The binder covers a patch of 6-carboxy-5,6,7,8-tetrahydropterin synthase where an acidic loop runs into the edge of a strand, with a histidine and an arginine close by. The binder is a 67-residue minibinder that lays two helices across this patch. Every effect on binding described here is a computational judgment, drawn from how a structure prediction model rates the interface; the structures are modelled too, and nothing is measured.

Target sequence: MAAFRIRVNHENLKFSSAHFVLFGNGQCESLHGHNYRAWVELEGSLQPSDYVMDFLAVKPLLKQICERLDHRMLLPTENEDLKIREGSSVVEVIYGAKQYSFPAEDVLLLPIHNATAELLARYICGELKTEIKNRYGGEGVVTIRVGVQESFGQEASYEEAF
Starting binder, the first template: RRYSEGFIRAAEQAERMLRERHERGEPLDEAALERLRENAEFRFGLDEEEWEELRPIAERIAAELEQ

Computed backbone of the complex, before any changes:
Amino acid sequence: MAAFRIRVNHENLKFSSAHFVLFGNGQCESLHGHNYRAWVELEGSLQPSDYVMDFLAVKPLLKQICERLDHRMLLPTENEDLKIREGSSVVEVIYGAKQYSFPAEDVLLLPIHNATAELLARYICGELKTEIKNRYGGEGVVTIRVGVQESFGQEASYEEAF
Amino acid sequence: RRYSEGFIRAAEQAERMLRERHERGEPLDEAALERLRENAEFRFGLDEEEWEELRPIAERIAAELEQ
């Protein structure tokens, strides 16, 4: 039951985003950013083409996800302690005693509990899995794994069944 | 429409928050429901009547998750 694995990791699969991690009890990081990088692995059996999946089919999908995240303030909508109010031009944010106001166009609301590299990897994995299935079907693919590097030597990854 | 766009968004958000809380091993109790109420009011502008309609939906979801 050997399986084949492909990995798509390219220097243009990146996004520079602002965030802060929430610690609970009203505490969080100071606002800052990272130059993130992302990669994906797909594991499965060969199709009649002798591919698991064409690299040229997958890379643009991950790149598009990175472009949506790029140059944005990432806010986790699923954290019950982070209050977010979307106005037409401003997003207001309250966390404990801290208050923030961002131009709406600079904000990306993400359906995650915290803006950690781990949960970004899970988010990107879900988005990419959906896009691959919608565009190409992905027959024979068994596992999808996404990694997110927030800085040199600091990377998290998430893996799930395809 | 019977339900406002804000109510629909609040209901969807409440379900996601309950699922996330459950996955983290946190109890789906009255305190959790109070946090949902605060978020619904702050984020989507739900008034008390709208919350009274949403609450039993949230309670049903919480009960199903804890089974």

On the target, the loop supplies T77, E78, N79, E80, D81 and L82, and the strand continues through K83, I84, R85 and E86. H113 and R122 lie at one side. In the starting model, helix 1 of the binder sets Q13, R16, M17, E20, R21 and R24 against the loop and its neighbours. Helix 2 brings R35, N39, F42 and R43 to the loop and strand. Each mutant below is compared with the current template, which changes only when a mutant is predicted to bind better.

Let's talk about R16L/R35H/F42E. The model predicts that it hurts binding to the target. In the template, R16 on helix 1 pairs with target E78, R35 on helix 2 pairs with D81, and F42 on helix 2 lies against K83, I84, R85 and I94. The mutant gets no reliable pose, so its new contacts can't be read. Two positive charges facing acids and one aromatic ring are gone together, which probably costs binding, but the shares can't be separated. The template stays.

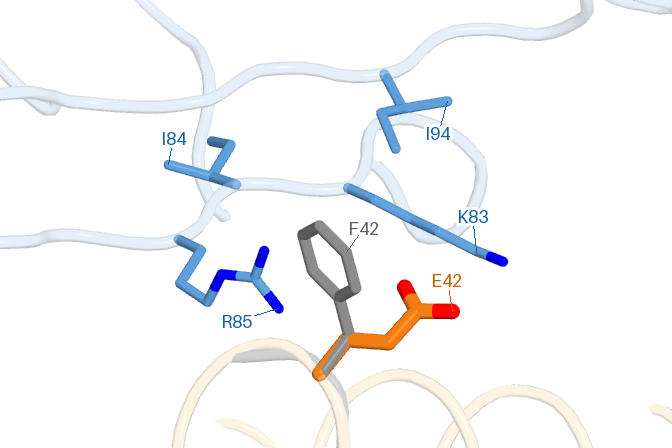
Close-up of F42E laid onto the earlier pose, with the old side chain gray, the new one orange, and target residues K83, I84, R85 and I94 blue. Here and below, any dashes link polar atoms that lie close in one sampled model; some don't hold up in repeat predictions, and the text doesn't count them.

Once R43E is in the sequence, affinity is predicted to be lower. R43 sits on helix 2, where its side chain hydrogen-bonds to the backbone of target T77 and L82 and rests on T77 and I84. The model can't place the glutamate mutant with confidence. A likely reason is charge: the mutation puts an acid near a loop that already carries E78, E80 and D81. The template is unchanged.

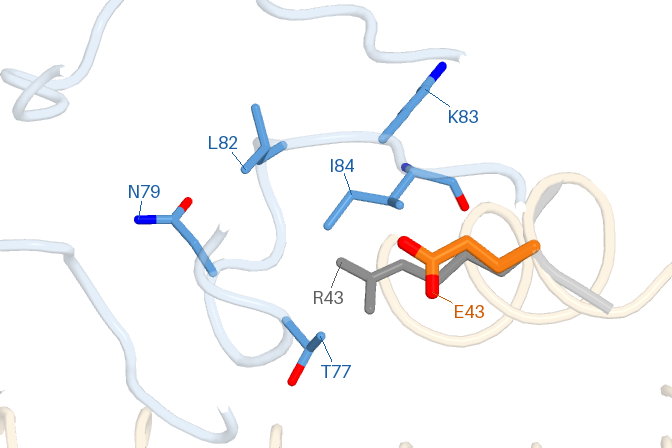
Close-up of R43E laid onto the earlier pose, near target residues T77, N79, L82, K83 and I84.

What the R43N mutant does to binding, relative to the template, is improve it, according to the prediction. The arginine's bonds to the T77 and L82 backbone disappear. In their place, the N43 side chain hydrogen-bonds to the backbone of target I84 and still touches the I84 side chain. Elsewhere, Q13 loses its hydrogen bond to E78 and M17 loses contact with E78. The gain comes despite fewer listed contacts; perhaps a small, neutral polar group simply suits this spot better. R43N is carried forward into the template.

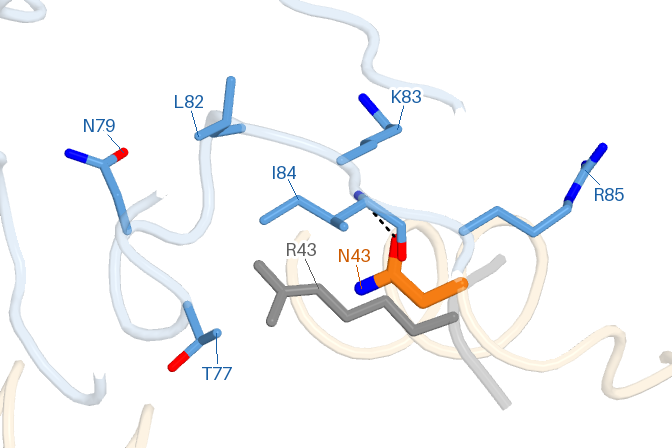
Close-up of R43N, with target residues T77, N79, L82, K83, I84 and R85.

Record for E20A/F42E/N43R. Predicted outcome: large loss of affinity. In the template, E20 on helix 1 leans on target H113, F42 covers K83, I84, R85 and I94, and N43 bonds to the I84 backbone. N43R restores the starting arginine, while F42E again swaps the ring for a charge. No dependable pose emerges. Losing the greasy ring probably matters, since I84 and I94 offer a carboxylate little, but three mutations arrive together and none can be blamed alone. The template stays.

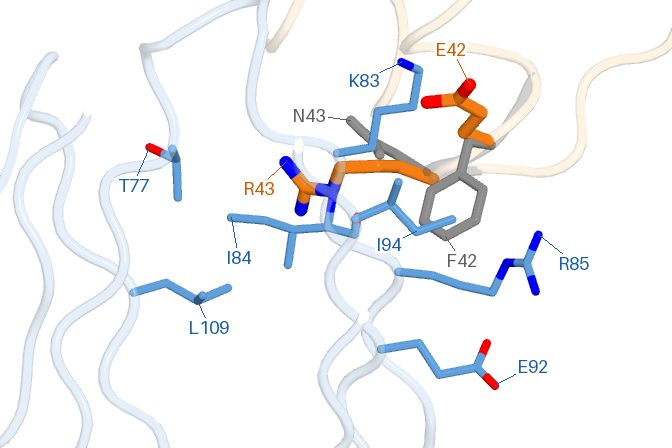
Close-up of F42E and N43R laid onto the earlier pose, near target residues T77, K83, I84, R85, E92, I94 and L109.

In silico, N39F should lower affinity for the target, and by a wide margin. N39 is on helix 2, facing the loop, and its side chain hydrogen-bonds to the backbone of target E80. The phenylalanine mutant has no trustworthy modelled position. Its side chain can't form that hydrogen bond, and it is much bulkier than asparagine; either could explain the drop. The template keeps N39.

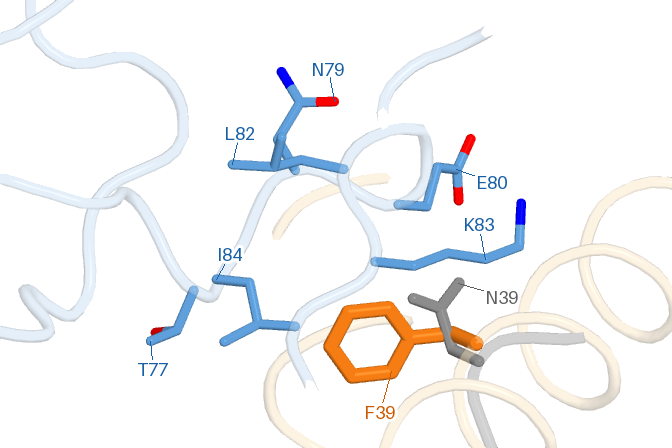
Close-up of N39F laid onto the earlier pose, near target residues T77, N79, E80, L82, K83 and I84.

Change: R16Y. Expected effect on the binder's hold on the target: much looser. R16, on helix 1, lies along target E78 and forms a salt bridge with it. Tyrosine can still offer a ring and a hydroxyl, but it has no positive charge to answer the glutamate, and that is the probable cost. The model finds no firm pose for the mutant, so any substitute contact remains unknown. R16 stays in the template.

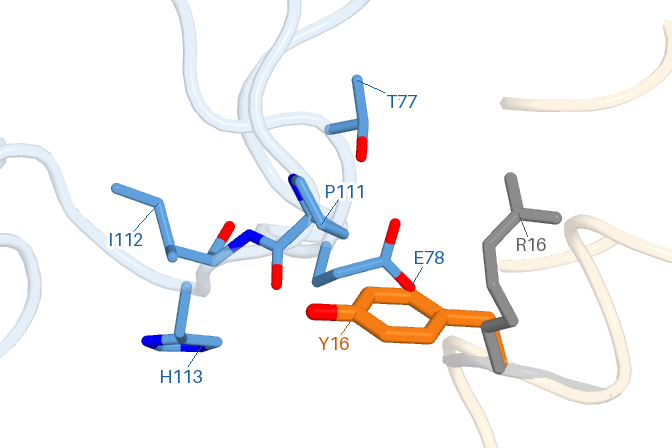
Close-up of R16Y laid onto the earlier pose, near target residues T77, E78, P111, I112 and H113.

Let's talk about M17I. The prediction is that it barely changes binding to the target. M17 sits mid-helix 1 and touches target E80. I17 touches both E78 and E80, and its backbone hydrogen-bonds to E78. Nearby, E20 forms a salt bridge with R122 and R21 rests on E80. These look like extra contacts, yet the predicted affinity doesn't follow them, and the contacts don't say why. One hydrophobic side chain replaces another of similar size here. The template keeps M17.

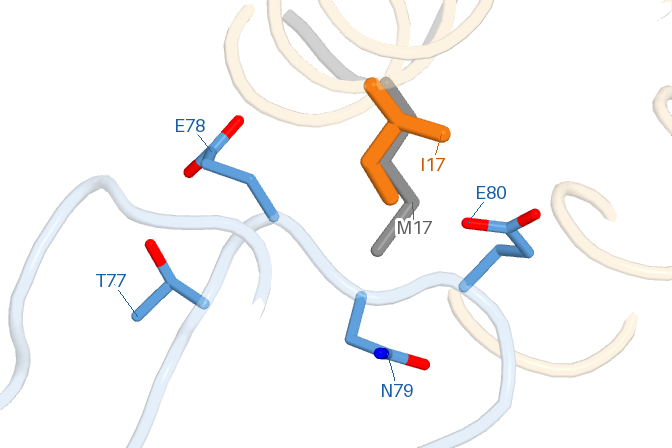
Close-up of M17I, with target residues T77, E78, N79 and E80.

Once R21N/N39R/F42W is in the sequence, affinity is predicted to be far lower. The template's R21, on helix 1, pairs with target E80; N39 bonds to the E80 backbone; F42 fills the area around K83, I84, R85 and I94. The mutant removes a positive charge at 21, adds one at 39 and enlarges the ring at 42. The model settles on no clear pose. Losing the charge pair with E80 is one plausible cause, but the trial doesn't isolate it. The template stays.

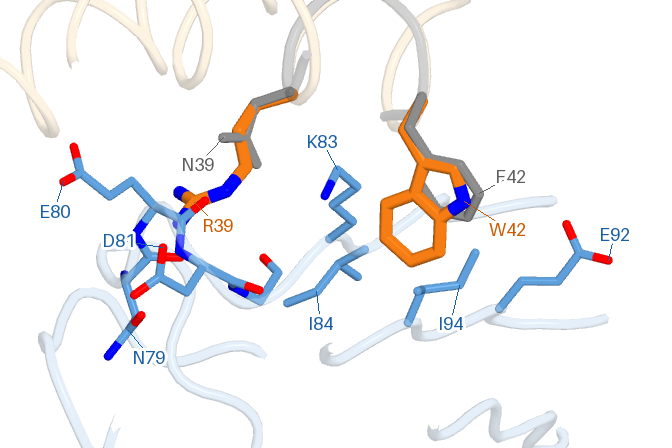
Close-up of N39R and F42W laid onto the earlier pose, near target residues N79, E80, D81, L82, K83, I84, E92 and I94.

What the R35N mutant does to binding, relative to the template, is reduce it, by prediction. R35 is at the loop end of the interface on helix 2, where it makes salt bridges with target E80 and D81. N35 still touches E80, but both salt bridges are gone. This is a single mutation with a readable pose, so the inference is fairly direct: contact alone doesn't make up for the missing positive charge between two acids. R35 remains.

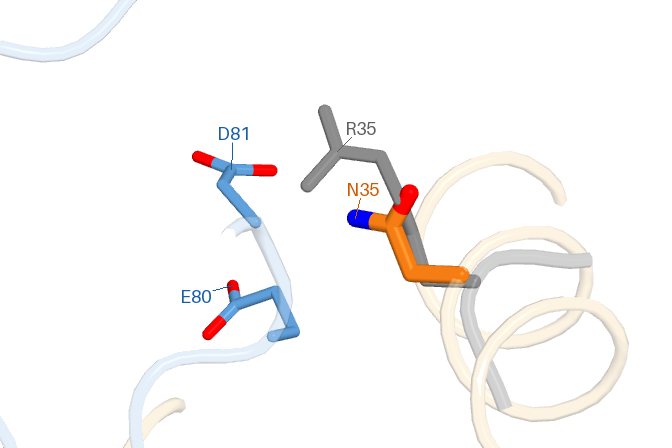
Close-up of R35N, with target residues E80 and D81.

Record for M17G/R35M/N43S. Predicted outcome: large loss of affinity. M17 touches target E80, R35 pairs with E80 and D81, and N43 holds the I84 backbone. The mutant trims the first to nothing, makes the second uncharged and shortens the third. It has no secure pose. The loss of charge at 35 probably contributes, as R35N alone is also predicted to weaken binding, but the shares of M17G and N43S stay open. The template is unchanged.

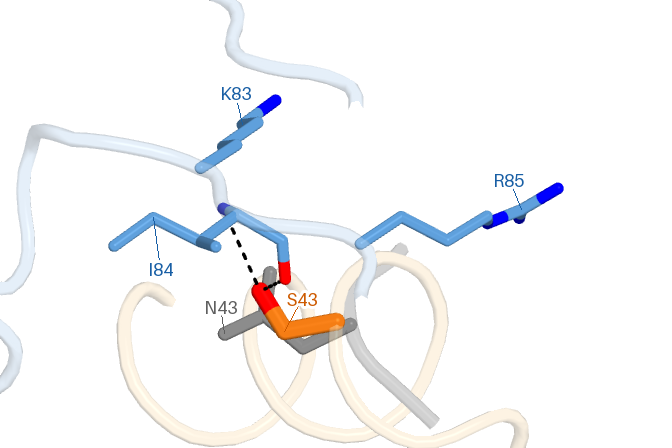
Close-up of N43S, with target residues K83, I84 and R85.

In silico, R24Q/R35T/F42Y should lower affinity for the target severely. R24, near the end of helix 1, hydrogen-bonds to target H113 and rests on it; R35 pairs with E80 and D81; F42 covers the strand residues K83, I84 and R85 and reaches I94. Two arginines become neutral, and the phenylalanine ring gains a hydroxyl. No pose is modelled with confidence. Reduced positive charge facing an acidic loop is a reasonable explanation, though it can't be separated from the change at 42. The template stays.

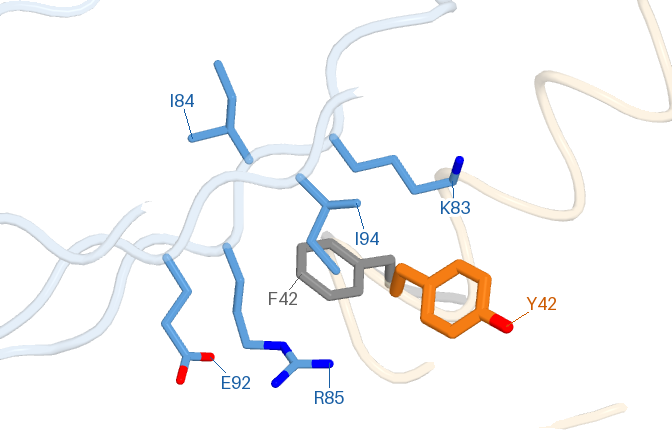
Close-up of F42Y laid onto the earlier pose, near target residues K83, I84, R85, E92 and I94.

Change: R21T. Expected effect on the binder's hold on the target: much looser. R21 sits on helix 1 and forms a salt bridge with target E80. Threonine is short and uncharged, so it can't replace that pairing, and this is the likely source of the loss. The modelled pose is too uncertain to show what T21 does instead. The template keeps R21.

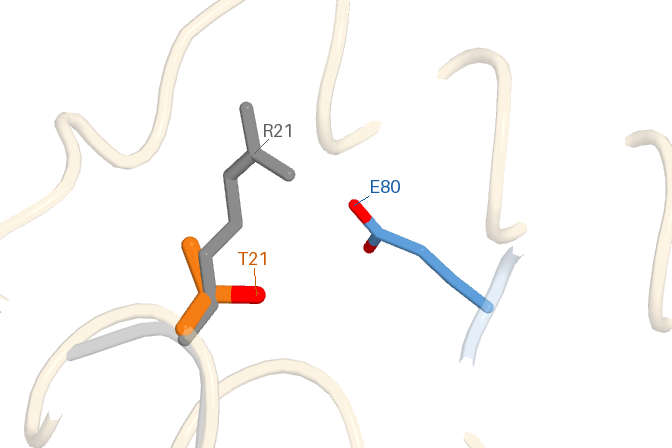
Close-up of R21T laid onto the earlier pose, near target residue E80.

Let's talk about M17F/E20T/E26P. The model predicts that it badly hurts binding to the target. M17 touches target E80 and E20 touches H113, both from helix 1. E26, in the loop between the binder's helices, sits close to E80 with the same negative charge, so losing it might seem harmless. But proline also restricts the backbone, and phenylalanine is bulkier than methionine. With no reliable pose and three mutations at once, the cause stays open. The template stays.

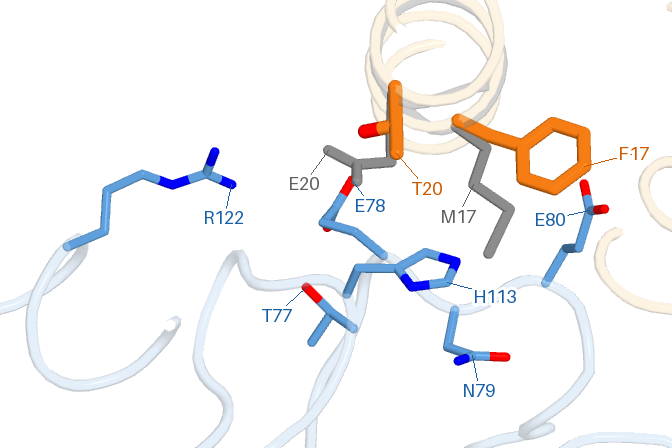
Close-up of M17F and E20T laid onto the earlier pose, near target residues T77, E78, N79, E80, H113 and R122.

Once R21Y is in the sequence, affinity is predicted to be far lower. The residue is again the helix 1 arginine that pairs with target E80. Tyrosine is large and can hydrogen-bond, unlike a simple greasy ring, but it carries no positive charge. As with R21T, the missing charge is the simplest explanation; size alone doesn't rescue the position. The mutant's own contacts can't be read from an unsure pose. R21 stays.

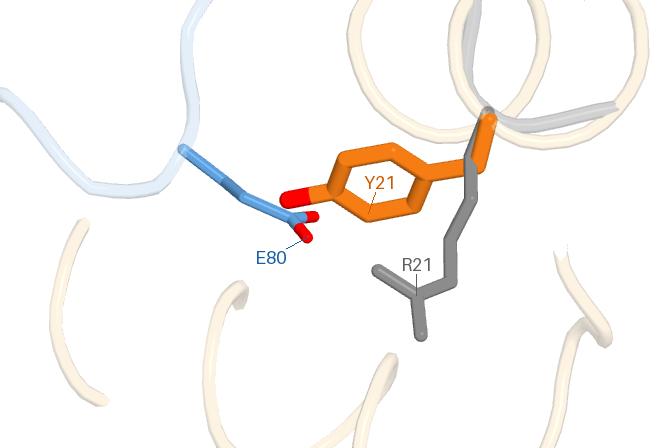
Close-up of R21Y laid onto the earlier pose, near target residue E80.

What the Q13R/M17I/E20S mutant does to binding, relative to the template, is improve it, according to the prediction. All three sit on helix 1. Q13 hydrogen-bonds to the T77 backbone, while R13 rests on T77 instead. I17 touches target E78 and E80, where M17 touches only E80. S20 leaves H113 and lies against E78. Removing an acid beside E78 may help, but M17I alone is predicted neutral, so the gain belongs to Q13R, E20S or the combination. All three mutations enter the template.

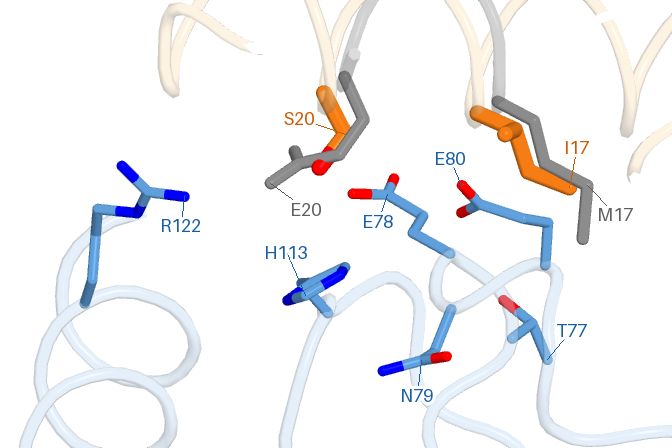
Close-up of M17I and E20S, with target residues T77, E78, N79, E80, H113 and R122.

Record for R9F/E23M/N39T. Predicted outcome: large loss of affinity. On helix 1, R9 pairs with target E86 and E23 pairs with R122; on helix 2, N39 bonds to the E80 backbone. F9 and M23 hold no steady contact, and T39 touches D81 without the old hydrogen bond. R24 gains a salt bridge with E80, which evidently doesn't compensate. Two lost charge pairs are a sensible explanation, but the three mutations can't be told apart. The template stays.

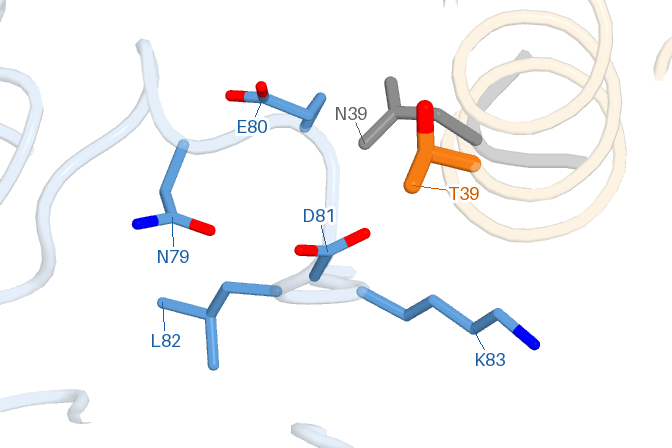
Close-up of N39T, with target residues N79, E80, D81, L82 and K83.

In silico, N39Q should raise affinity for the target. N39 bonds through its side chain to the E80 backbone only. Q39 bonds to the backbone of N79, E80 and L82, and also rests on E80. Glutamine keeps the same amide group on a longer side chain, which probably lets it serve more of the loop. R24 also gains a salt bridge with E80. N39Q joins the template.

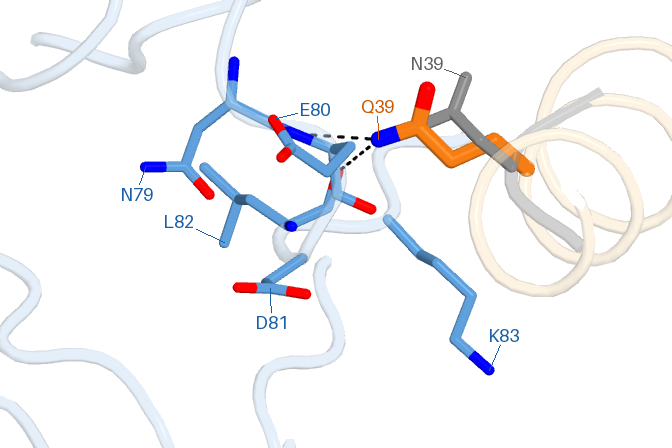
Close-up of N39Q, with target residues N79, E80, D81, L82 and K83.

Change: F42M. Expected effect on the binder's hold on the target: much looser. F42 touches target K83, I84, R85 and I94, whereas M42 keeps only K83. Q39 also loses its bond to the N79 backbone. Methionine is hydrophobic too, so greasiness alone doesn't seem to be enough; the flat aromatic ring probably covers this strand better. The template keeps F42.

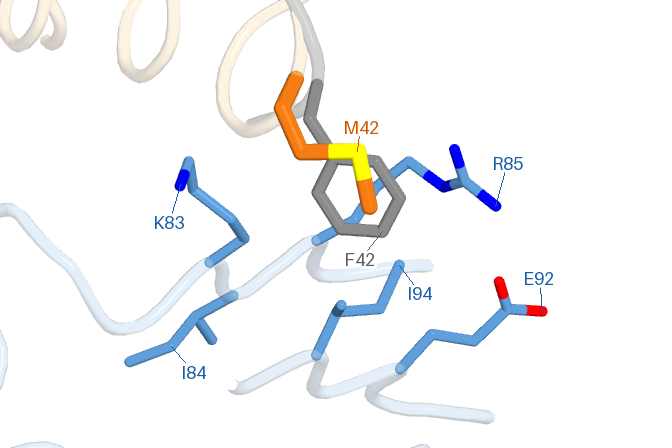
Close-up of F42M, with target residues K83, I84, R85, E92 and I94.

The best design is therefore the template that carries Q13R, M17I, E20S, N39Q and R43N. It is predicted to bind far better than the starting binder, with a confidently modelled interface.

Final binder: RRYSEGFIRAAERAERILRSRHERGEPLDEAALERLREQAEFNFGLDEEEWEELRPIAERIAAELEQ

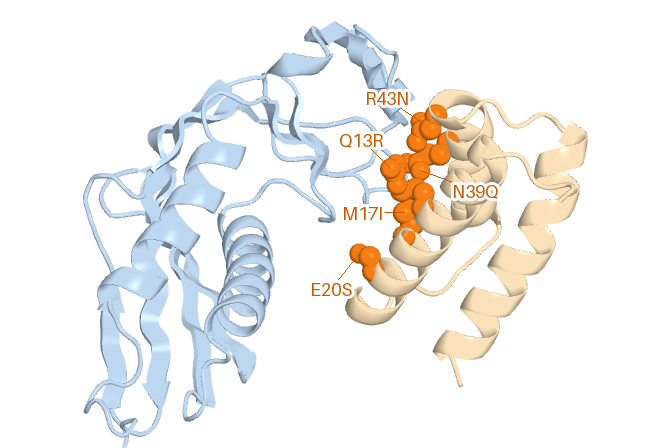
The whole final complex, with the target pale blue, the binder pale orange, and the side chains that differ from the start shown as orange spheres.

What the predictions favor for this target is positive charge against the acidic loop. Arginine at 16, 21 and 35 answers E78, E80 and D81, and single swaps to neutral residues at each position are predicted to weaken binding. R24 and R9 appear to play similar roles, towards E80 and H113 and towards E86, but they change only alongside other mutations.

Position 42 wants phenylalanine against K83, I84, R85 and I94. Methionine alone fails in the model, and glutamate, tyrosine and tryptophan appear only in losing combinations. Position 39 wants a side chain amide that reaches the loop backbone, with glutamine favored over asparagine and phenylalanine best avoided. Position 43 favors asparagine at the I84 backbone over arginine, and glutamate there is expected to hurt.

Position 17 accepts methionine or isoleucine about equally. Arginine at 13 and serine at 20 come with a predicted gain, though their separate shares are unknown. Above all, the predictions warn against giving up a positive charge that faces the loop's acids, or the aromatic ring that covers the strand.